# Editing an antibody against fire ant venom allergen 4

Our target is venom allergen 4 from the tropical fire ant, Solenopsis geminata. The site spans helices and loops, mixing hydrophobic side chains with charged ones.

Here is the target: VDIKELKIMNRILEKCIRTVPKGENDPINPLKNVNVLYCAFSKRGIFTPKGVNTKQYINYCEKTIINPADIKQCKKLISKCIKKVYDRPGPIIERSKNLLSCVLKKGVLELTVYGKKK

And here is our starting antibody Fv: VH: QVQLQQSGPRLVRPSQTLSLTCAISGDSISSKNVAWSWIRQSPSRGLEWLGRTYVSGTWQNDYAVSVKSRITVNPDTSRNQFTLQLNSVTPEDTALYYCARDRYSESSGYVIYFDYWGQGTLVTVSS VL: QSALTQPASVSGSPGQSITISCTGTSSDILLDGSENWYQQHPDKAPKVLLYEVSKRPSGVSSRFSGSKSGNTASLTISGLQAEDQADYHCSSVTIIGEQVFGGGTKLTVL

Predicted starting complex, target first:
Amino acid sequence: VDIKELKIMNRILEKCIRTVPKGENDPINPLKNVNVLYCAFSKRGIFTPKGVNTKQYINYCEKTIINPADIKQCKKLISKCIKKVYDRPGPIIERSKNLLSCVLKKGVLELTVYGKKK
Amino acid sequence: QVQLQQSGPRLVRPSQTLSLTCAISGDSISSKNVAWSWIRQSPSRGLEWLGRTYVSGTWQNDYAVSVKSRITVNPDTSRNQFTLQLNSVTPEDTALYYCARDRYSESSGYVIYFDYWGQGTLVTVSS
Amino acid sequence: QSALTQPASVSGSPGQSITISCTGTSSDILLDGSENWYQQHPDKAPKVLLYEVSKRPSGVSSRFSGSKSGNTASLTISGLQAEDQADYHCSSVTIIGEQVFGGGTKLTVL
């Protein structure tokens, strides 16, 4: 885990939560909202108009996860979602949001400090 | 007018499961744009939100990180009620337990406040 | 410890105005503008007074008002009355959708 990066990301997340509206079918936890996550990773430069920096995204597991085994699992799950969903043809924004949706469905958020008791 | 009526045992032994029920009148547990929460209050910890259940597409649950490994909140649509189950209790779980309705912000859609509360149930965890 | 800090007690005389503060700690990830205030009389459930800093639900007296400056939200009660004697709790929402509460403030009306 990287405390400095967490502080930066938390500030970005707070801004994205305030600017991205919650739809009727969106979950109450803002970190489960694909559009909030897309906003945050875009502001952090991992998601760009040219596409997702997949190496940087996979390595972001190290920034938000304490347990080394969970870091490995996070990287594995994100890599699977990249192959399954992101590498398919289509508009970059839609592919990027489908990647985030896949990652959420595989429970990656629960591996992070946002989903675990210390 | 929305009313929340609580029921359940008031004494629970350590290591057992605390179970409480909240019956809803004047609203439906399946109503959109609300959620149904459990909150507890103790002298040492004050008010603590524990978890919620709600419909957002499908049934959803959110749990406080501090109790996530031990808590379950279940809706019962046929009885228009929801339950709290808290496993493996210790004396630190002794508190006044409330159910409440979460009301959402129309503009932001985030849970913003608890507008209706049950009457409270004092649960003591003791040998 | 509570993620929101309130004074343990405040007091005032009938007719006066009083203010109760609620300050977020530097370690919390709280959504700006999500602060709420609850009134709790002895042996009763809390009742919402204000939400989203300053919004007042239908049926709550205009004597209750709210503001925020920096990390500190404030509840002001004007024209203090005996029945205002109660505990007052602030709350806020985290970036993961958890509600957090302050430690509460006991208001005594002298």

Every structure and binding effect here is computed rather than measured. Numbering is sequential along each chain. Antibody residues carry VH or VL, and the others belong to the target. We build each variant on the best design so far, the template.

## Serine at VL 32

With serine in place of VL Asp32, the target is predicted to be bound probably less well than by the template. The backbone keeps its hydrogen bond to Glu14 and adds one to Arg18, but the salt bridge to Arg18 goes, which may be the cost. We keep aspartate.

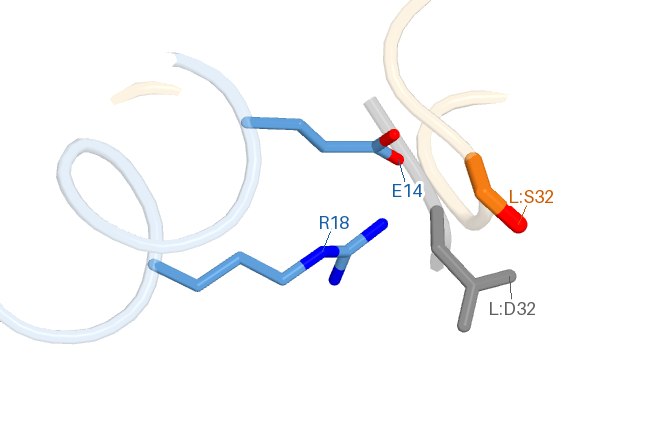
Serine in place of VL Asp32 near target Glu14 and Arg18, with the old side chain gray, the new orange and target residues blue. Here and below, any dashes link polar atoms that lie close in one sampled model; the text goes by what most predictions agree on, which may be fewer bonds.

## Methionine at VL 96

If you put methionine in place of VL Ile96, predicted binding goes down. Isoleucine rests against target Leu31 and Tyr114, while methionine here holds only Tyr114. The salt bridge from VH Lys32 to Glu24 also disappears, and either loss could matter. The template stands.

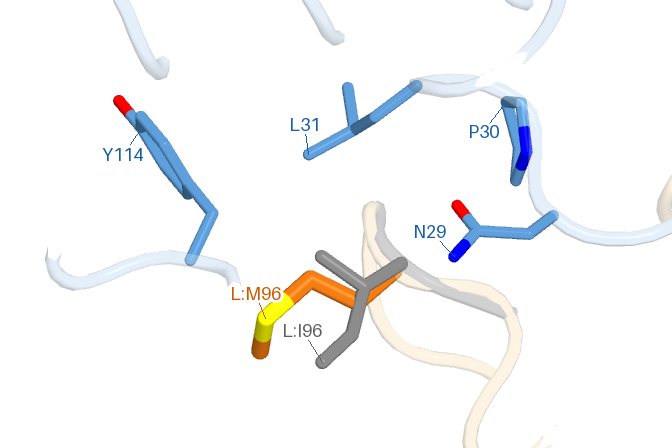
Methionine in place of VL Ile96, near target Leu31 and Tyr114.

## Methionine at VL 95

The variant with methionine in place of VL Ile95 is modelled to bind far less tightly than the template. Isoleucine lies against Asn10, Leu13 and Ile17, whereas the variant cannot be placed reliably. This helix face may need a compact, branched shape, and we keep isoleucine.

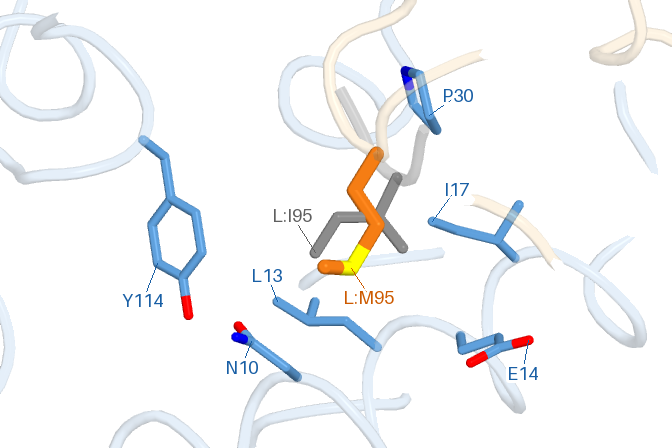
Methionine in place of VL Ile95, near target Asn10, Leu13 and Ile17.

## Valine at VL 29, serine at VL 32, methionine at VL 96

For valine in place of VL Ile29, together with VL Ser32 and VL Met96, we'd expect weaker binding than the template's. Valine meets Asn10 and Glu14, where isoleucine only grazes Asn10. But the Arg18 salt bridge and the packing against target Leu31 are again missing. Nothing carries forward.

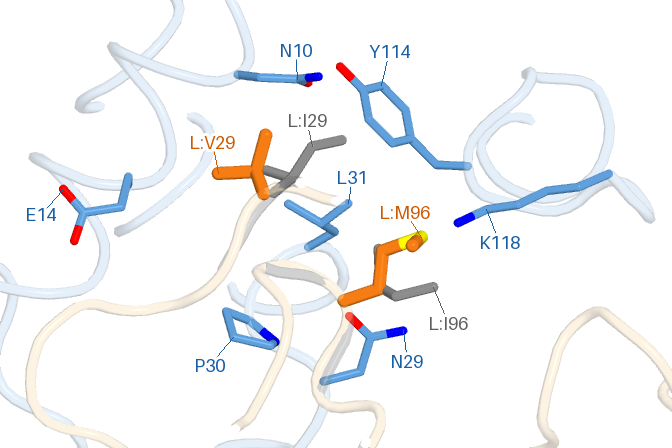
The VL Val29 and VL Met96 edits, with target Asn10, Glu14, Leu31 and Tyr114.

## Proline at VH 106, serine at VL 32, methionine at VL 96

Per the model, proline in place of VH Glu106, with VL Ser32 and VL Met96, moves binding neither up nor down. Neither residue at VH 106 has a steady target contact. New backbone hydrogen bonds elsewhere, to target Lys22 and Lys32, may offset the familiar VL losses. The template stays.

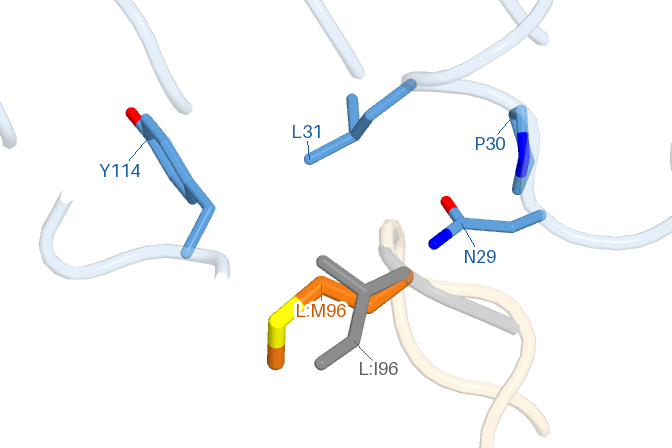
Methionine in place of VL Ile96, near target Leu31 and Tyr114.

## Valine at VL 29, serine at VL 32

Swapping in valine in place of VL Ile29, plus VL Ser32, is predicted to leave an equally good binder. Valine, like isoleucine, just brushes Asn10. The Arg18 salt bridge goes, but one appears between VL Glu98 and Lys116, perhaps compensating. We adopt neither edit.

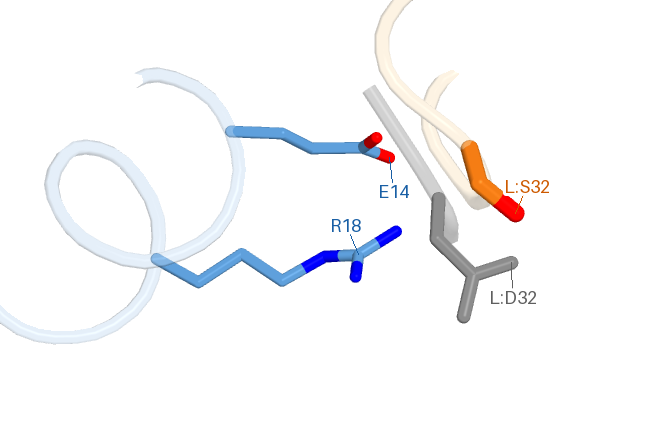
Serine in place of VL Asp32, near target Glu14 and Arg18.

## Lysine at VH 56

With lysine in place of VH Ser56, the target is predicted to be bound about as well as before. Serine hydrogen-bonds to the backbone of Asn25 and Asp26. Lysine bonds to that of Glu24 and Asp26, and lies along Asn25 and Ile28. This loop seems to accept either donor, and serine stays.

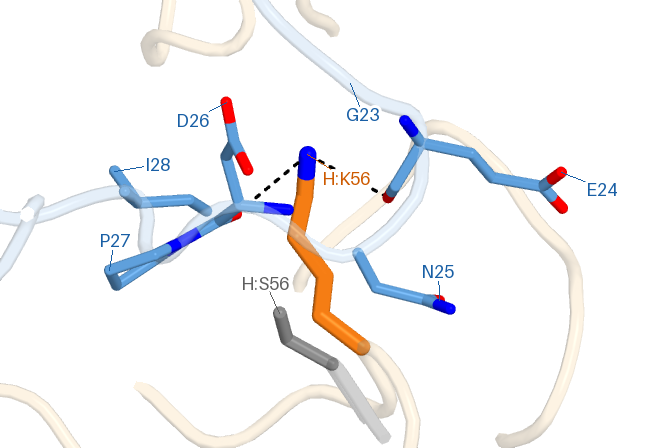
Lysine in place of VH Ser56, beside target Gly23 through Ile28.

## Phenylalanine at VH 54, tyrosine at VH 111

If you put phenylalanine in place of VH Tyr54 and tyrosine in place of VH Val111, predicted binding drops sharply. Both original residues touch Ile28, and VH Tyr54 hydrogen-bonds to its backbone. No dependable pose emerges, so we cannot separate the missing hydroxyl from the added bulk. We discard both.

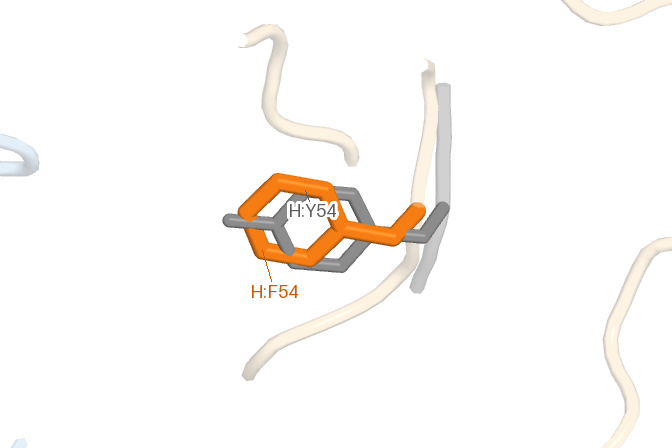
Phenylalanine in place of VH Tyr54, with the template overlaid on the new pose.

## Tyrosine at VH 112, serine at VL 32, methionine at VL 96

The variant with tyrosine in place of VH Ile112, plus VL Ser32 and VL Met96, is modelled to bind more tightly than the template. The contacts don't explain why. Neither residue at VH 112 steadily touches the target, and the VL edits again give up Arg18 and target Leu31. All three edits enter the new template together.

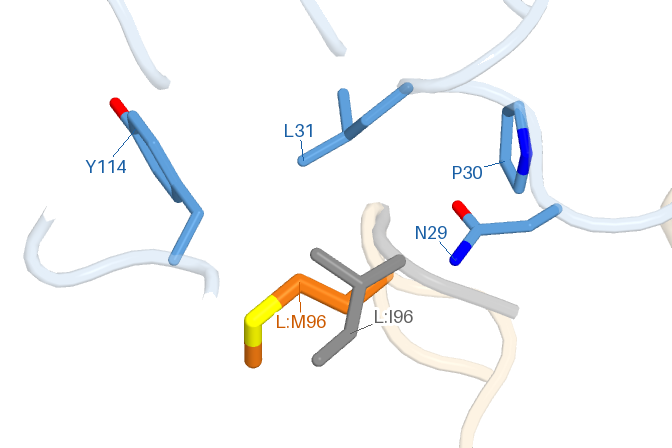
Methionine in place of VL Ile96, near target Leu31 and Tyr114.

## Proline at VH 106, valine at VL 29

For proline in place of VH Glu106 and valine in place of VL Ile29, we'd expect far weaker binding than the new template's. Proline skims Lys22 through Glu24, and valine adds contact with Glu14. However, VH Tyr54 and VH Ser56 lose hydrogen bonds to the backbone of Ile28 and Asp26, and VH Asp62 loses its salt bridge to target Lys32. Proline may reshape CDR-H3 unfavorably here, though an earlier combination tolerates it. We keep neither edit.

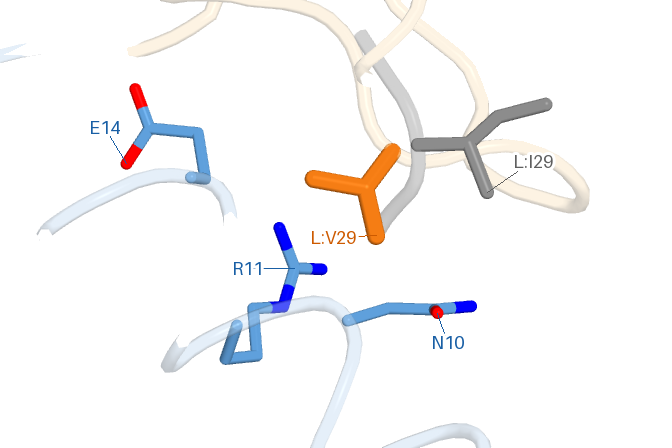
Valine in place of VL Ile29, near target Asn10, Arg11 and Glu14.

## Arginines at VH 108 and VL 30

Per the model, arginines in place of VH Ser108 and VL Leu30 move binding steeply downward. The originals lightly touch Lys22 and Glu14, respectively, and the variant has no trustworthy pose. Long positive side chains may sit poorly near this site's lysines and arginines. The template holds.

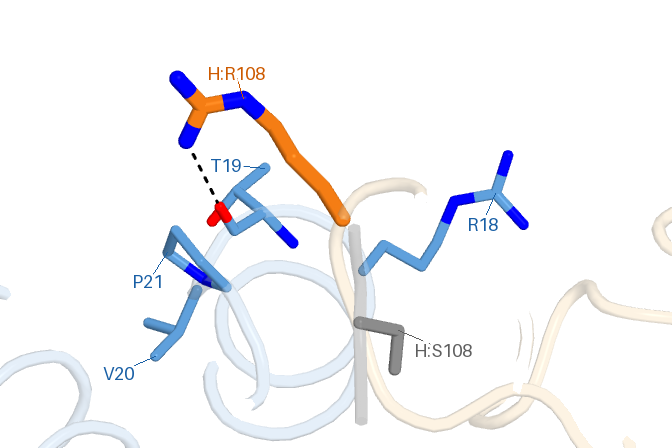
Arginine in place of VH Ser108 near target Arg18 through Pro21, with the template overlaid on the new pose.

## Valine at VL 29

Swapping in valine alone in place of VL Ile29 is predicted to leave an equally good binder. It keeps Asn10 and gains Glu14, while VL Leu31 lets go of Glu14. So the large loss alongside VH Pro106 likely comes from the proline or the pairing. Isoleucine stays.

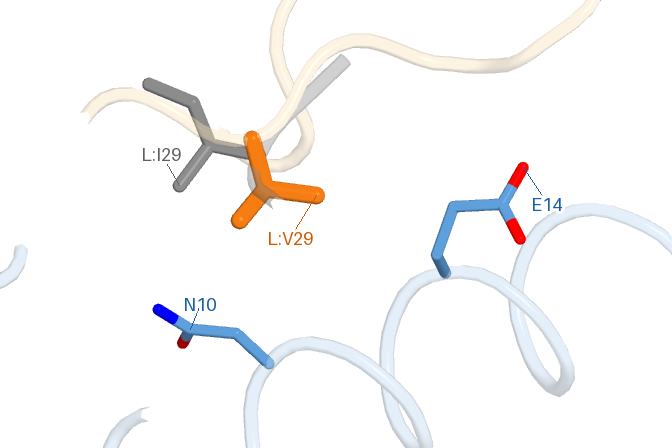
Valine in place of VL Ile29, near target Asn10 and Glu14.

## Leucine at VH 110

With leucine in place of VH Tyr110, the target is predicted to be bound far worse. Tyrosine spans Ile17, Lys22, Ile28 and Pro30 and hydrogen-bonds to Asn33, whereas leucine reaches only Ile17 and Arg18. Bridging helix and loop apparently takes more than a hydrophobic side chain. We keep tyrosine.

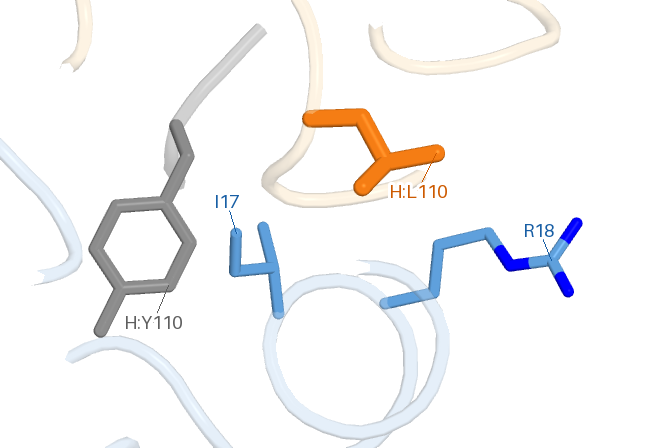
Leucine in place of VH Tyr110 near target Ile17 and Arg18, with the template overlaid on the new pose.

## Alanine at VH 102

If you put alanine in place of VH Asp102, predicted binding goes up slightly. Neither residue makes lasting contact with the target, but VH Arg52 regains its packing against Ile28. The effect is presumably indirect, perhaps through how CDR-H3 settles without that charge. Alanine joins the template.

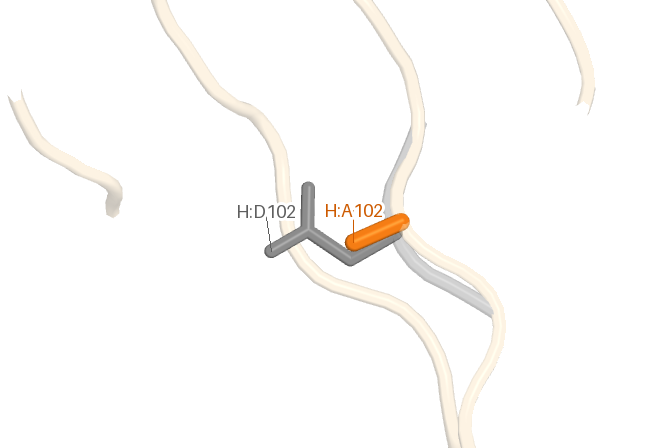
Alanine in place of VH Asp102.

## Glycine at VL 30

The variant with glycine in place of VL Leu30 is modelled to bind far less tightly. Leucine only grazes Glu14, yet without it VL Leu31 and VL Ile95 also come away from that residue. Glycine may loosen a loop that supports its neighbors. Leucine stays.

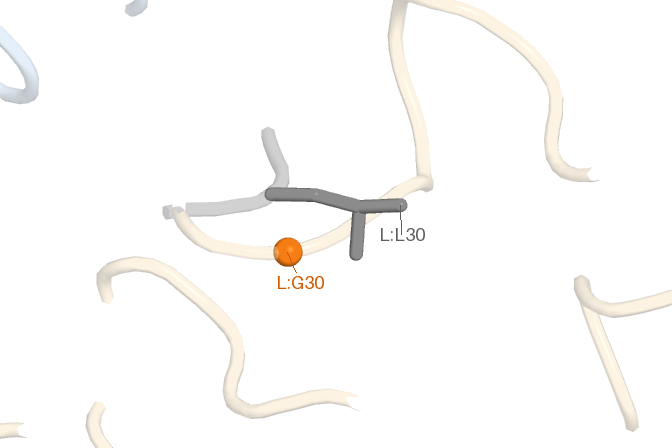
Glycine in place of VL Leu30.

## Threonine at VH 54, leucine at VL 96

For threonine in place of VH Tyr54 and leucine in place of VL Met96, we'd expect stronger binding than the template's. Threonine still touches Ile28 but gives up the hydrogen bond to its backbone. VH Gln60 now supplies that bond and leans on Pro27, perhaps using the freed space. Leucine contacts target Leu31 and Tyr114, as methionine also does in this template. We can't divide the credit, and both edits carry forward.

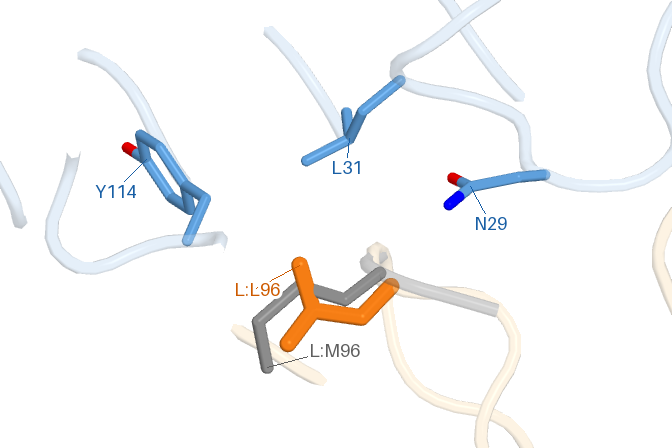
Leucine in place of VL Met96, near target Asn29, Leu31 and Tyr114.

## Asparagine at VL 28

Per the model, asparagine in place of VL Asp28 leaves binding about level. Aspartate just brushes Lys7, Asn10 and Arg11, and asparagine has no steady contact. This peripheral charge seems to matter little, and the template is unchanged.

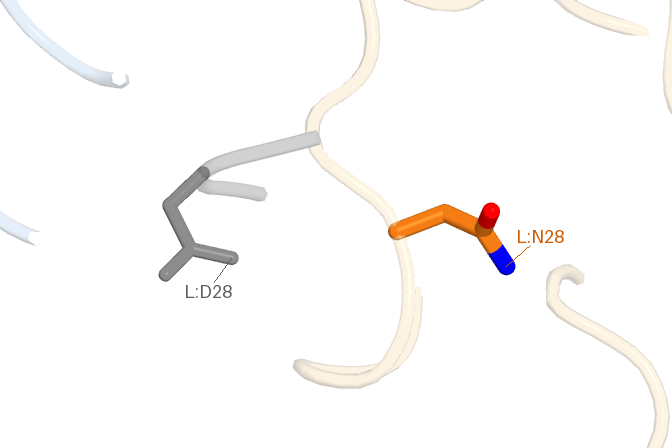
Asparagine in place of VL Asp28, with the template overlaid on the new pose.

## Leucine at VL 95

Swapping in leucine in place of VL Ile95 is predicted to leave a weaker binder. It keeps Asn10 but trades Leu13, Glu14 and Ile17 for target Leu31 and Tyr114. Taken with the methionine result, this suggests the helix suits isoleucine's branching close to the backbone. We keep isoleucine.

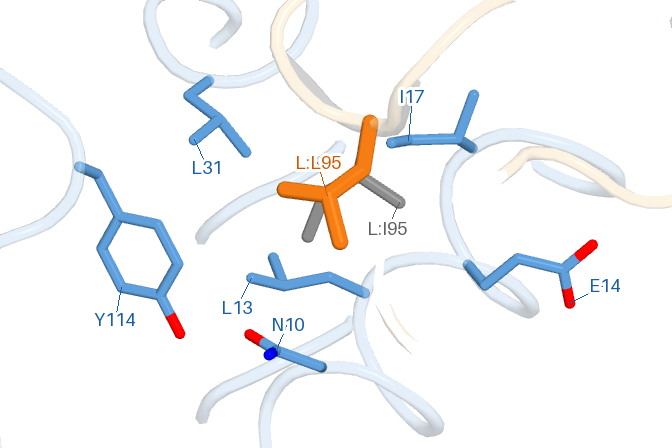
Leucine in place of VL Ile95, among target Asn10, Leu13, Ile17, Leu31 and Tyr114.

## Serine at VH 57, glycine at VH 110, valine at VL 30

With serine in place of VH Gly57, glycine in place of VH Tyr110 and valine in place of VL Leu30, the target is predicted to be bound far worse. VH Gly57 and VL Leu30 only skim Asn25 and Glu14, so losing the broadly engaged tyrosine is the likeliest cause. But the pose is unreliable and no edit is isolated. We adopt none.

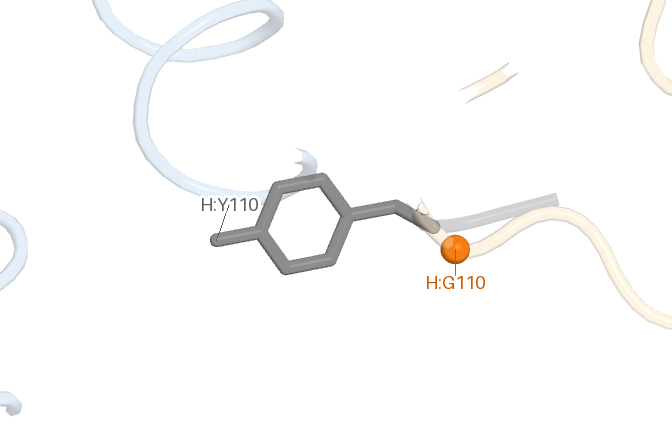
Glycine in place of VH Tyr110, with the template overlaid on the new pose.

## What this target wants

The best design carries VH Thr54, VH Ala102, VH Tyr112, VL Ser32 and VL Leu96, and is predicted to bind far better than the start, in a confidently modelled complex.

Here is its sequence: VH: QVQLQQSGPRLVRPSQTLSLTCAISGDSISSKNVAWSWIRQSPSRGLEWLGRTTVSGTWQNDYAVSVKSRITVNPDTSRNQFTLQLNSVTPEDTALYYCARARYSESSGYVYYFDYWGQGTLVTVSS VL: QSALTQPASVSGSPGQSITISCTGTSSDILLSGSENWYQQHPDKAPKVLLYEVSKRPSGVSSRFSGSKSGNTASLTISGLQAEDQADYHCSSVTILGEQVFGGGTKLTVL

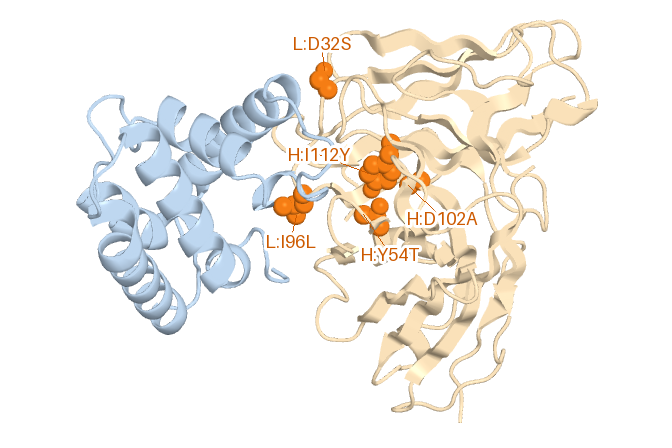
The final complex, with the target pale blue, the antibody pale orange and changed side chains as orange spheres.

The predictions favor tyrosine at VH 110, bridging Ile17 and the region around Ile28, and isoleucine at VL 95 against the helix bearing Leu13. Beside them, a branched hydrophobic residue at VL 96 suits target Leu31 and Tyr114. The loop backbone from Glu24 to Ile28 takes hydrogen bonds from polar residues such as VH Ser56 and VH Gln60, while VH Lys32 and VH Lys68 pair with Glu24 and Glu110.

The modelled gains come mostly in combinations, and some involve CDR-H3 positions that make no steady contact, so judge each edit in its context. The predictions advise against removing the ring at VH 110, reshaping VL 95 or putting glycine at VL 30. They also disfavor three pairings: VH Phe54 with VH Tyr111, VH Pro106 with VL Val29, and arginines at VH 108 and VL 30.